# Designing a minibinder against a bacterial C_GCAxxG_C_C family protein

Target sequence: MSRVSQAVELFQQDCACSQAILATYGETLGLDRNRALRLATGFAGGMRMGETCGAVTGALMVLGLRHGGDHSGTRRGRDAVYAAVQQFTSRFQQRNGSVICKDLLGCDISTPEGMQTARQQNLFKTKCTRMVQDAAEILEDMAPGLPPRHD

Starting minibinder sequence: SLEEAIEDVSFEIDQVSSALREYRAFQKDVIELIASLEEVAREGGGGAARKARRLVRRYRRDRDWYARAIAKGSRKRAVLREDLEELRELLAQ

Predicted complex (target, then binder):
Amino acid sequence: MSRVSQAVELFQQDCACSQAILATYGETLGLDRNRALRLATGFAGGMRMGETCGAVTGALMVLGLRHGGDHSGTRRGRDAVYAAVQQFTSRFQQRNGSVICKDLLGCDISTPEGMQTARQQNLFKTKCTRMVQDAAEILEDMAPGLPPRHD
Amino acid sequence: SLEEAIEDVSFEIDQVSSALREYRAFQKDVIELIASLEEVAREGGGGAARKARRLVRRYRRDRDWYARAIAKGSRKRAVLREDLEELRELLAQ
Repeated sequence: MSRVSQAVELFQQDCACSQAILATYGETLGLDRNRALRLATGFAGGMRMGETCGAVTGALMVLGLRHGGDHSGTRRGRDAVYAAVQQFTSRFQQRNGSVICKDLLGCDISTPEGMQTARQQNLFKTKCTRMVQDAAEILEDMAPGLPPRHD
Repeated sequence: SLEEAIEDVSFEIDQVSSALREYRAFQKDVIELIASLEEVAREGGGGAARKARRLVRRYRRDRDWYARAIAKGSRKRAVLREDLEELRELLAQ
């Protein structure tokens, strides 16, 4: 199973979108699965406010692990992470139109009404699954120190 | 400065090392997927076998791309490690 498919499968098997991304890609970067799940929980549902998509925030945490390395506490390491974040969010916005959960879904799942709409329209199975897939694909295309893969 | 050059090269080595670690993991996943699909192609019948053969061809291209990226990254890292050693020797003077 491809790494992208593994992330989608974790999401479909009751992981939150942020958990699915961080657990799948963080392990090869030194973050064990249990800690990845624990760290990522609060970012689900747009940080519980319908804000930034959990697939996006999960990916940002992966970028921190990937680009920071032994230099995470330095300006050099932070600048590398910041640049990667801007590149990732730009690509995600190009594919999806926004990084904000309530924009992506068309409803605010932090409210009872928005949550009911998302369930009735099956938005978690359709749109959120696509968001996890897109975030995983962009992360794989962006691996550091090498040119992005063309197509 | 010499110290800044050492930090630049050290950082780039870390970036390439991170990329190599991930690409090796991604390639391993694709290799395992190919093996599973080849079994379906041998043992399955009709449409399932034909679909499996098409997917095998696609994933072999991915496997080979990862192999090339890993080789390129490994050469880049070897050069950077030589550069770092030379810079450190200069600093020690």

All structures and binding changes described here were predicted by computer rather than measured in the laboratory.

## 1. Ala25Lys

The Ala25Lys mutant was predicted to bind more weakly than the parent, the best design so far. Ala25, in the binder's first helix, had packed against Thr28 in a target loop. With lysine, the complex could not be modelled reliably, perhaps because a long, charged side chain fitted poorly where a methyl group had sufficed. The parent was kept.

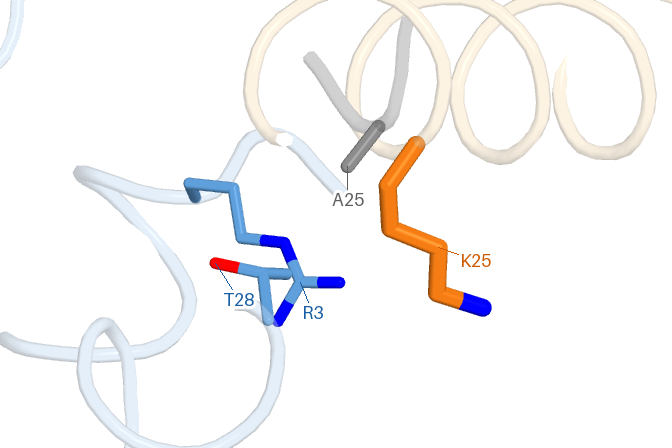
Ala25Lys, with the old side chain in gray, the new one in orange, and target residues Arg3 and Thr28 in blue. These views use one predicted model apiece and draw its polar contacts as dashes; the text counts only contacts that most of the models share.

## 2. Phe26Arg

Phe26Arg reduced predicted binding and was discarded. The binder's phenylalanine had rested on Arg3, Tyr25 and Glu140, all in target helices, whereas the mutant had no dependable binding position. Although arginine could in principle pair with a glutamate, this patch seemed to prefer a broad, nonpolar ring.

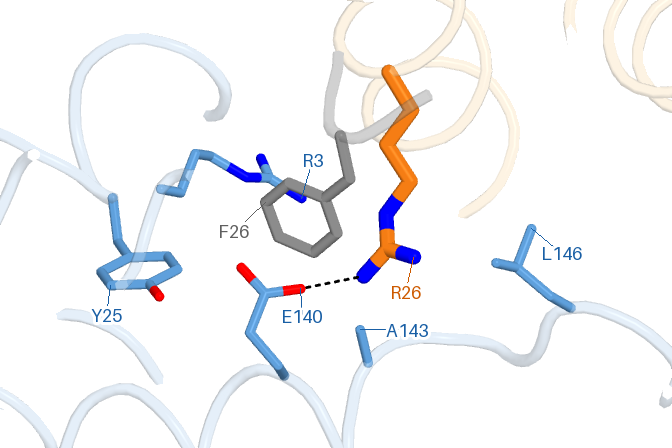
Phe26Arg with target residues Arg3, Tyr25, Glu140, Ala143 and Leu146.

## 3. Ala19Lys

Ala19Lys gave a poorer predicted binder. Ala19, in the first helix, had touched Pro144 and Leu146 in a loop near the target's C-terminus. The mutant's placement was uncertain, but those nonpolar neighbours would have offered little compensation for stripping water from a charged amine. Alanine stayed.

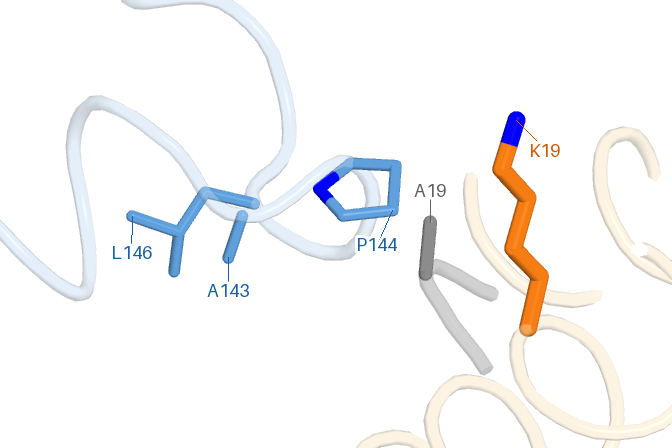
Ala19Lys beside target residues Ala143, Pro144 and Leu146.

## 4. Gln15Asp

With Gln15Asp, predicted binding was essentially unchanged. Like glutamine, the shorter aspartate hydrogen-bonded to the target's His67, and it also packed against target Pro144. Elsewhere, binder Asp8 gained packing on target Arg76, and binder Tyr23 and Tyr66 formed hydrogen bonds to target Glu140. These additions brought no net benefit, and the edit was not adopted.

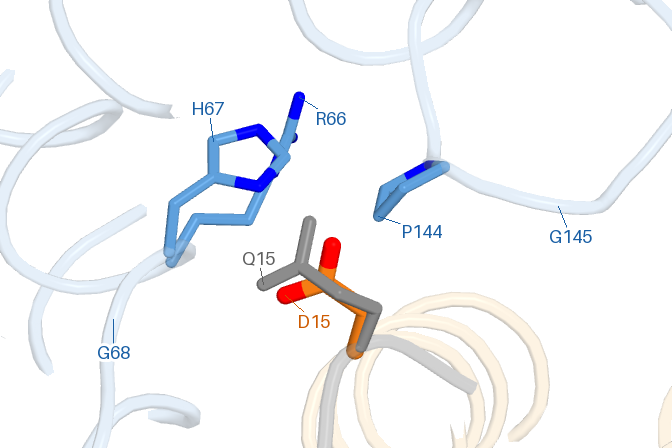
Gln15Asp among target residues Arg66, His67 and Pro144.

## 5. Glu22Tyr

The Glu22Tyr mutant was predicted to bind worse and was set aside. Glu22, in the first helix, had packed on the target's Leu29 and formed a salt bridge with its Arg66. Tyrosine added bulk and removed the negative charge, either of which might explain why no convincing complex emerged.

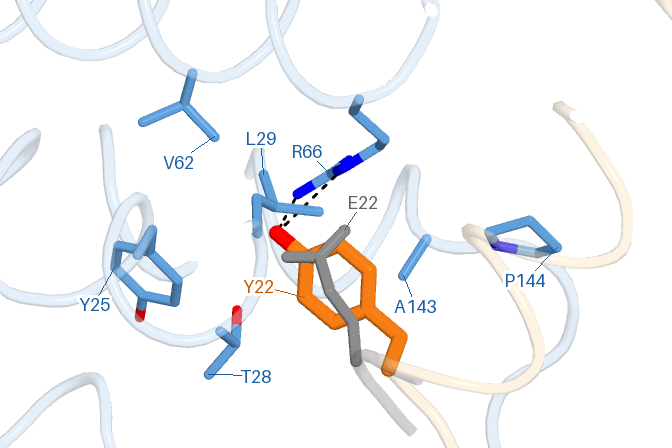
Glu22Tyr with target residues Tyr25, Thr28, Leu29 and Arg66.

## 6. Gln15His and Glu22Met

Together, Gln15His and Glu22Met scored below the parent in predicted binding, and neither was retained. The edits replaced the binder's hydrogen-bond partner for target His67 and its salt-bridge partner for target Arg66. The resulting arrangement was too uncertain to interpret, and this mutant alone could not show which edit was responsible.

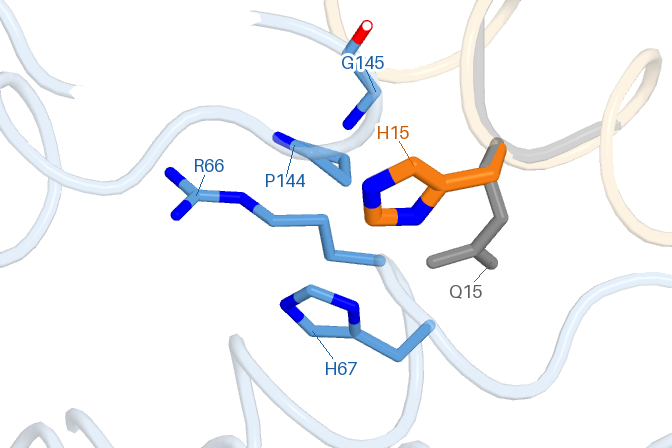
Gln15His, overlaid on the parent's pose, near target residues Arg66, His67 and Pro144.

## 7. Ser18Thr and Ala19Phe

The mutant carrying Ser18Thr and Ala19Phe was predicted to bind much more tightly and became the new parent. Ser18 had hydrogen-bonded to the backbone of target Arg66; threonine, with its extra methyl group, packed against that residue instead. Phe19 lay on the target's Ala143 and Pro144, where alanine had touched Pro144 and Leu146.

Other binder residues adjusted too. Tyr23 lost its packing on target Leu146 but gained hydrogen bonds to the backbone of target Glu140 and Ala143, while Trp65 picked up the contact with Leu146. Fuller nonpolar packing was a plausible source of the gain, although the credit could not be divided between the edits.

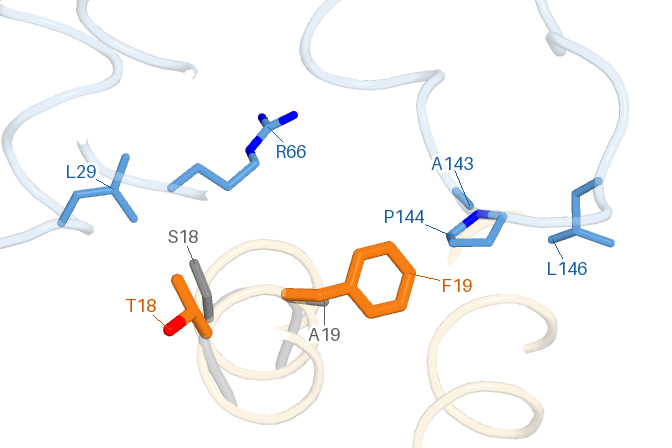
Ser18Thr and Ala19Phe with target residues Leu29, Arg66, Ala143, Pro144 and Leu146.

## 8. Asp8Met and Trp65Arg

Combining Asp8Met with Trp65Arg greatly reduced predicted binding. Binder Asp8 had formed a salt bridge with target Arg76, while Trp65, in the binder's second helix, had covered the target's Asp141, Ala143, Leu146 and Arg149. The mutant did not settle into a credible position. Losing the ion pair, replacing the large ring with a positive charge, or both could have been the cause. Both edits were dropped.

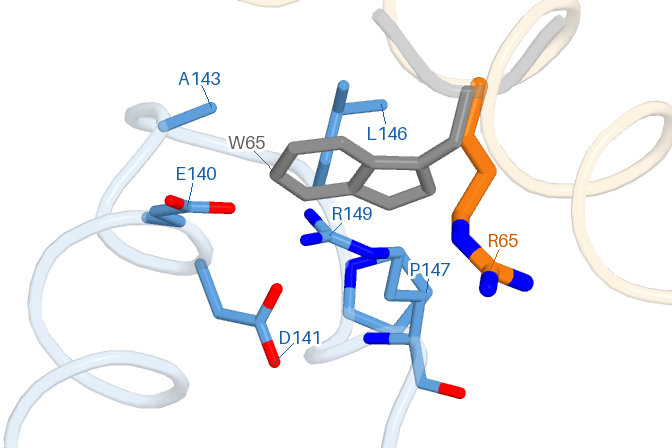
Trp65Arg, superimposed on the parent's pose, with target residues Asp141, Ala143, Leu146 and Arg149.

## 9. Glu22Met

On its own, Glu22Met produced a far poorer predicted binder and was rejected. The parent's glutamate had packed on target Leu29 and Arg66 while pairing with the arginine's charge. Methionine is similarly flexible and close in size, yet it yielded no trustworthy complex. This pointed to the missing carboxylate, a loss shared with the tyrosine mutant.

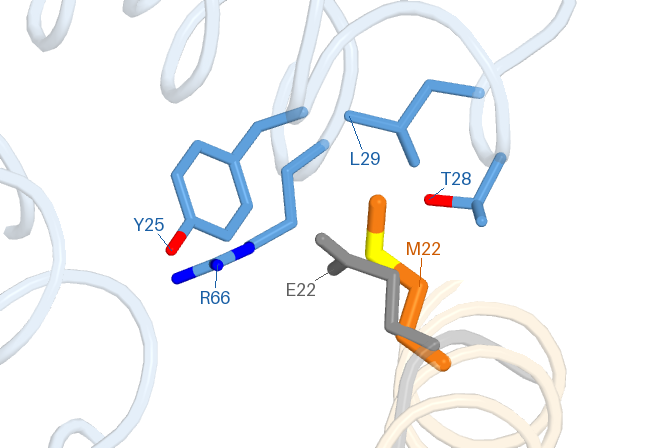
Glu22Met, placed on the parent's pose, beside target residues Tyr25, Thr28, Leu29 and Arg66.

## 10. Asp62Glu

Asp62Glu left predicted binding about the same. Asp62, in the second helix, had formed a salt bridge with target Arg149, whereas the longer glutamate only grazed it. This ion pair therefore appeared less important than the one made by binder Glu22. With nothing gained, aspartate was retained.

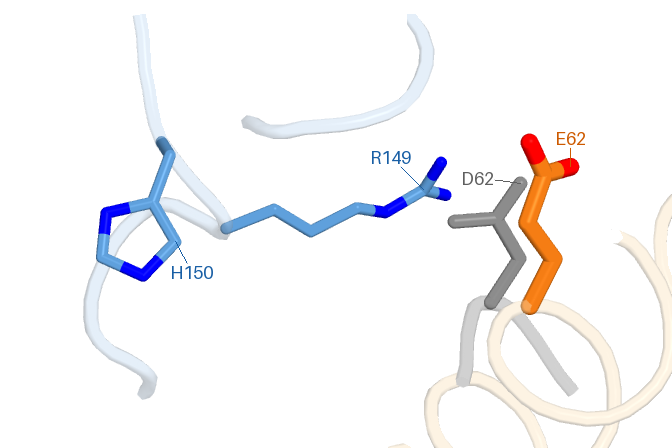
Asp62Glu near target residues Arg149 and His150.

## 11. Phe19Gln

The Phe19Gln mutant was predicted to bind far more weakly, so the parent stood. A polar amide replaced the ring that had lain on target Ala143 and Pro144, and the binder's location became unclear. Together with the earlier lysine result, this suggested that the site needed a nonpolar side chain. Because Thr18 was still present, the mutant also showed that threonine could not sustain the predicted gain with glutamine next to it.

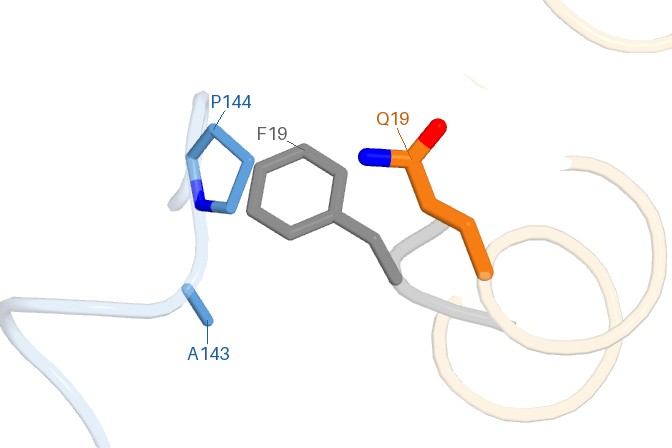
Phe19Gln facing target residues Ala143 and Pro144.

## 12. Tyr23Met

Predicted binding fell sharply with Tyr23Met, and the edit went no further. This first-helix tyrosine had hydrogen-bonded to the backbone of target Glu140, Met142 and Ala143, and packed on Glu140 and Ala143. Methionine kept only the packing on Ala143, although binder Phe19 gained a contact with target Leu146. Nonpolar contact alone apparently could not replace a rigid ring presenting a hydroxyl group to the target's backbone.

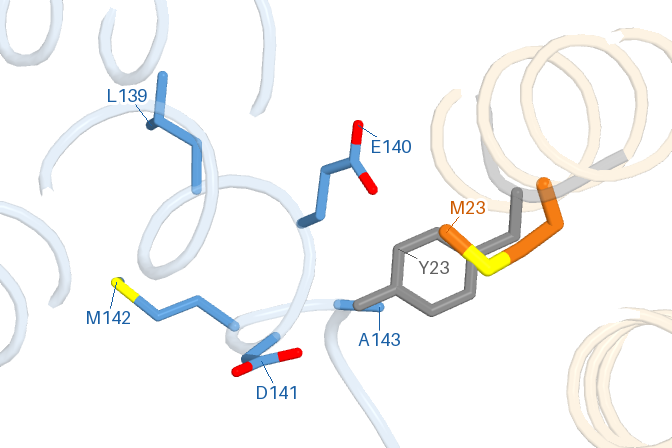
Tyr23Met alongside target residues Glu140, Met142 and Ala143.

## 13. Phe26Ala

Phe26Ala was predicted to bind much worse and was not kept. Trimming the side chain to a methyl group removed the ring that had lain against target Arg3, Tyr25 and Glu140, and left the complex poorly defined. Alanine introduced no charge, so this result and the arginine mutant together implied that the ring's own packing mattered.

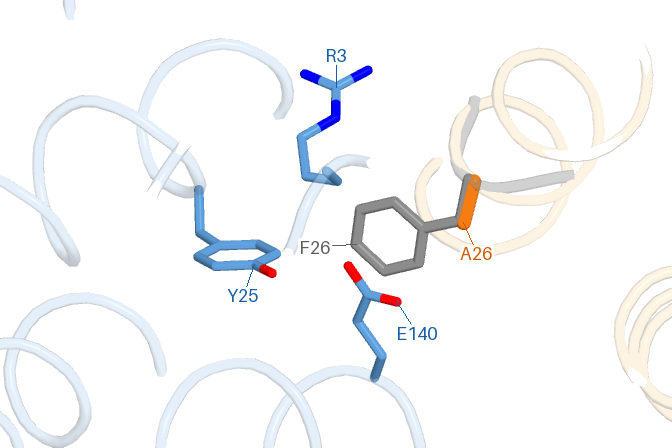
Phe26Ala, overlaid on the parent's pose, with target residues Arg3, Tyr25 and Glu140.

## 14. Tyr66Phe

Tyr66Phe improved predicted binding, and the mutant became the parent. The binder's Tyr66, in the second helix, had hydrogen-bonded to target Glu140 and Arg149 and packed on Arg149. Phenylalanine gave up the hydrogen bonds but packed on both residues. Unlike that of binder Tyr23, this hydroxyl group may not have repaid the cost of leaving water, so the ring alone served better.

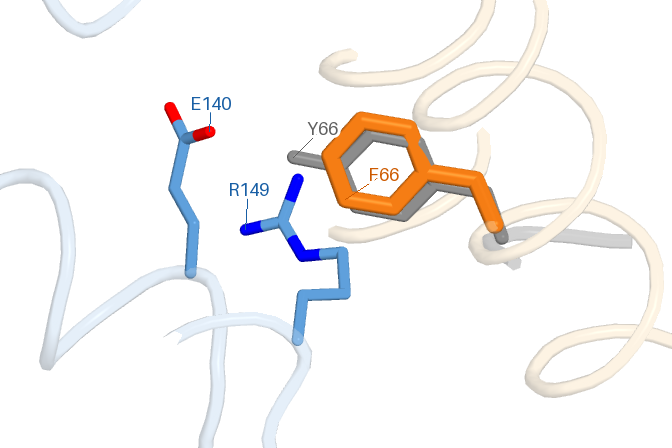
Tyr66Phe with target residues Glu140 and Arg149.

## 15. Glu22Pro

The Glu22Pro mutant scored far below the parent in predicted binding and was discarded. No reliable pose was found to replace the one in which glutamate had engaged target Leu29 and Arg66. Like tyrosine and methionine, proline could not form the salt bridge. Lacking a backbone amide hydrogen, it may also have disrupted the binder's first helix.

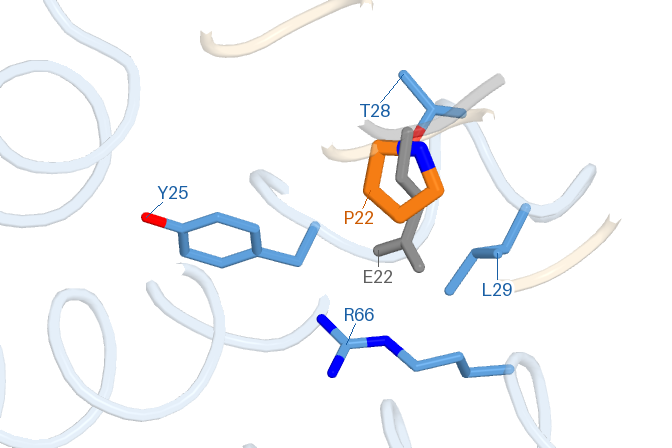
Glu22Pro, superimposed on the parent's pose, near target residues Tyr25, Thr28, Leu29 and Arg66.

## 16. Leu33Gly

Leu33Gly gave a better predicted binder and was carried forward. Leu33, in the first helix, had only brushed the target's Met1 and Ser2, and glycine just reached Met1. Binder Val30 now packed on target Ser2, and binder Phe19 left target Ala143 for contacts with Arg66 and His67. Binder Tyr23 lost its packing on target Glu140. Removing the leucine may have let the helix settle differently, but the contacts did not clearly explain the gain, and glycine usually destabilizes helices.

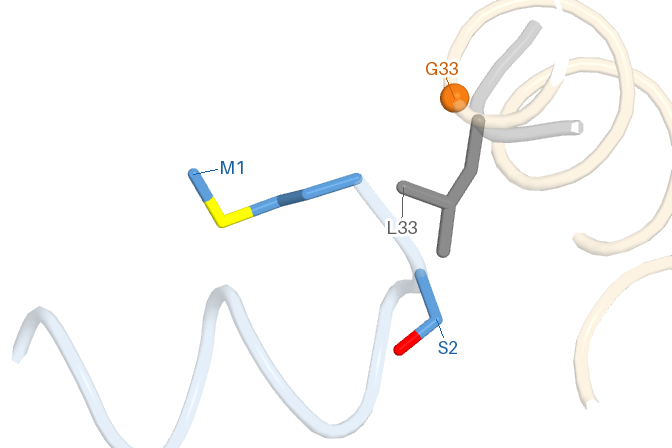
Leu33Gly beside target residues Met1 and Ser2.

## What this target wants from a binder

The best design overall combined Ser18Thr, Ala19Phe, Tyr66Phe and Leu33Gly. It was predicted to bind far more tightly than the starting design, through a confidently modelled interface.

Final sequence: SLEEAIEDVSFEIDQVSTFLREYRAFQKDVIEGIASLEEVAREGGGGAARKARRLVRRYRRDRDWFARAIAKGSRKRAVLREDLEELRELLAQ

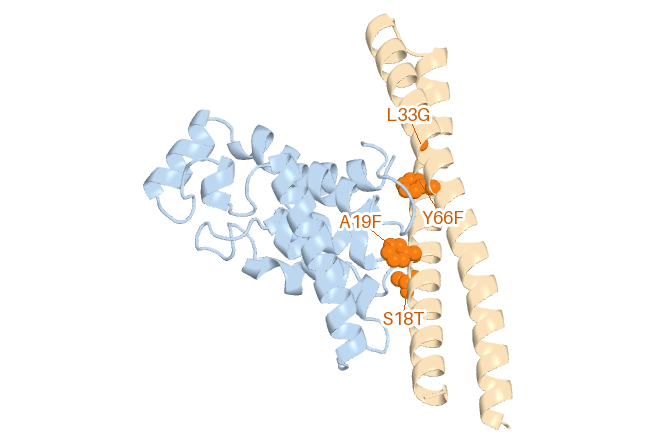
The final complex, with the target in pale blue, the binder in pale orange, and side chains that differ from the start as orange spheres.

The predictions favored a first helix lined with aromatic rings. Phe19 packed against target Arg66, His67 and Pro144, with binder Thr18 beside it on Arg66. Phe26 covered target Arg3, Tyr25 and Glu140. In the second helix, phenylalanine was preferred to tyrosine at position 66, against target Arg149. Binder Trp65 lay on the neighbouring target loop, though it was never changed alone.

The polar residues best supported by the predictions were Glu22, paired with target Arg66, and Tyr23, hydrogen-bonded to the target's backbone at Glu140 and Ala143. Binder position 15 accepted glutamine or aspartate, and position 62 either acidic residue. Binder Phe11 packed on target His71, Arg76, Gly77 and Ala80, while binder Glu7 and Asp8 paired with target Arg76 and binder Asp29 with target Arg3, but none of these was tested individually.

The predictions favored keeping alanine over lysine at binder position 25 and, for less clear reasons, glycine over leucine at position 33. They argued against charged or polar side chains at position 19, loss of the ring at position 26, removal of the negative charge at position 22, and a purely nonpolar replacement such as methionine at position 23.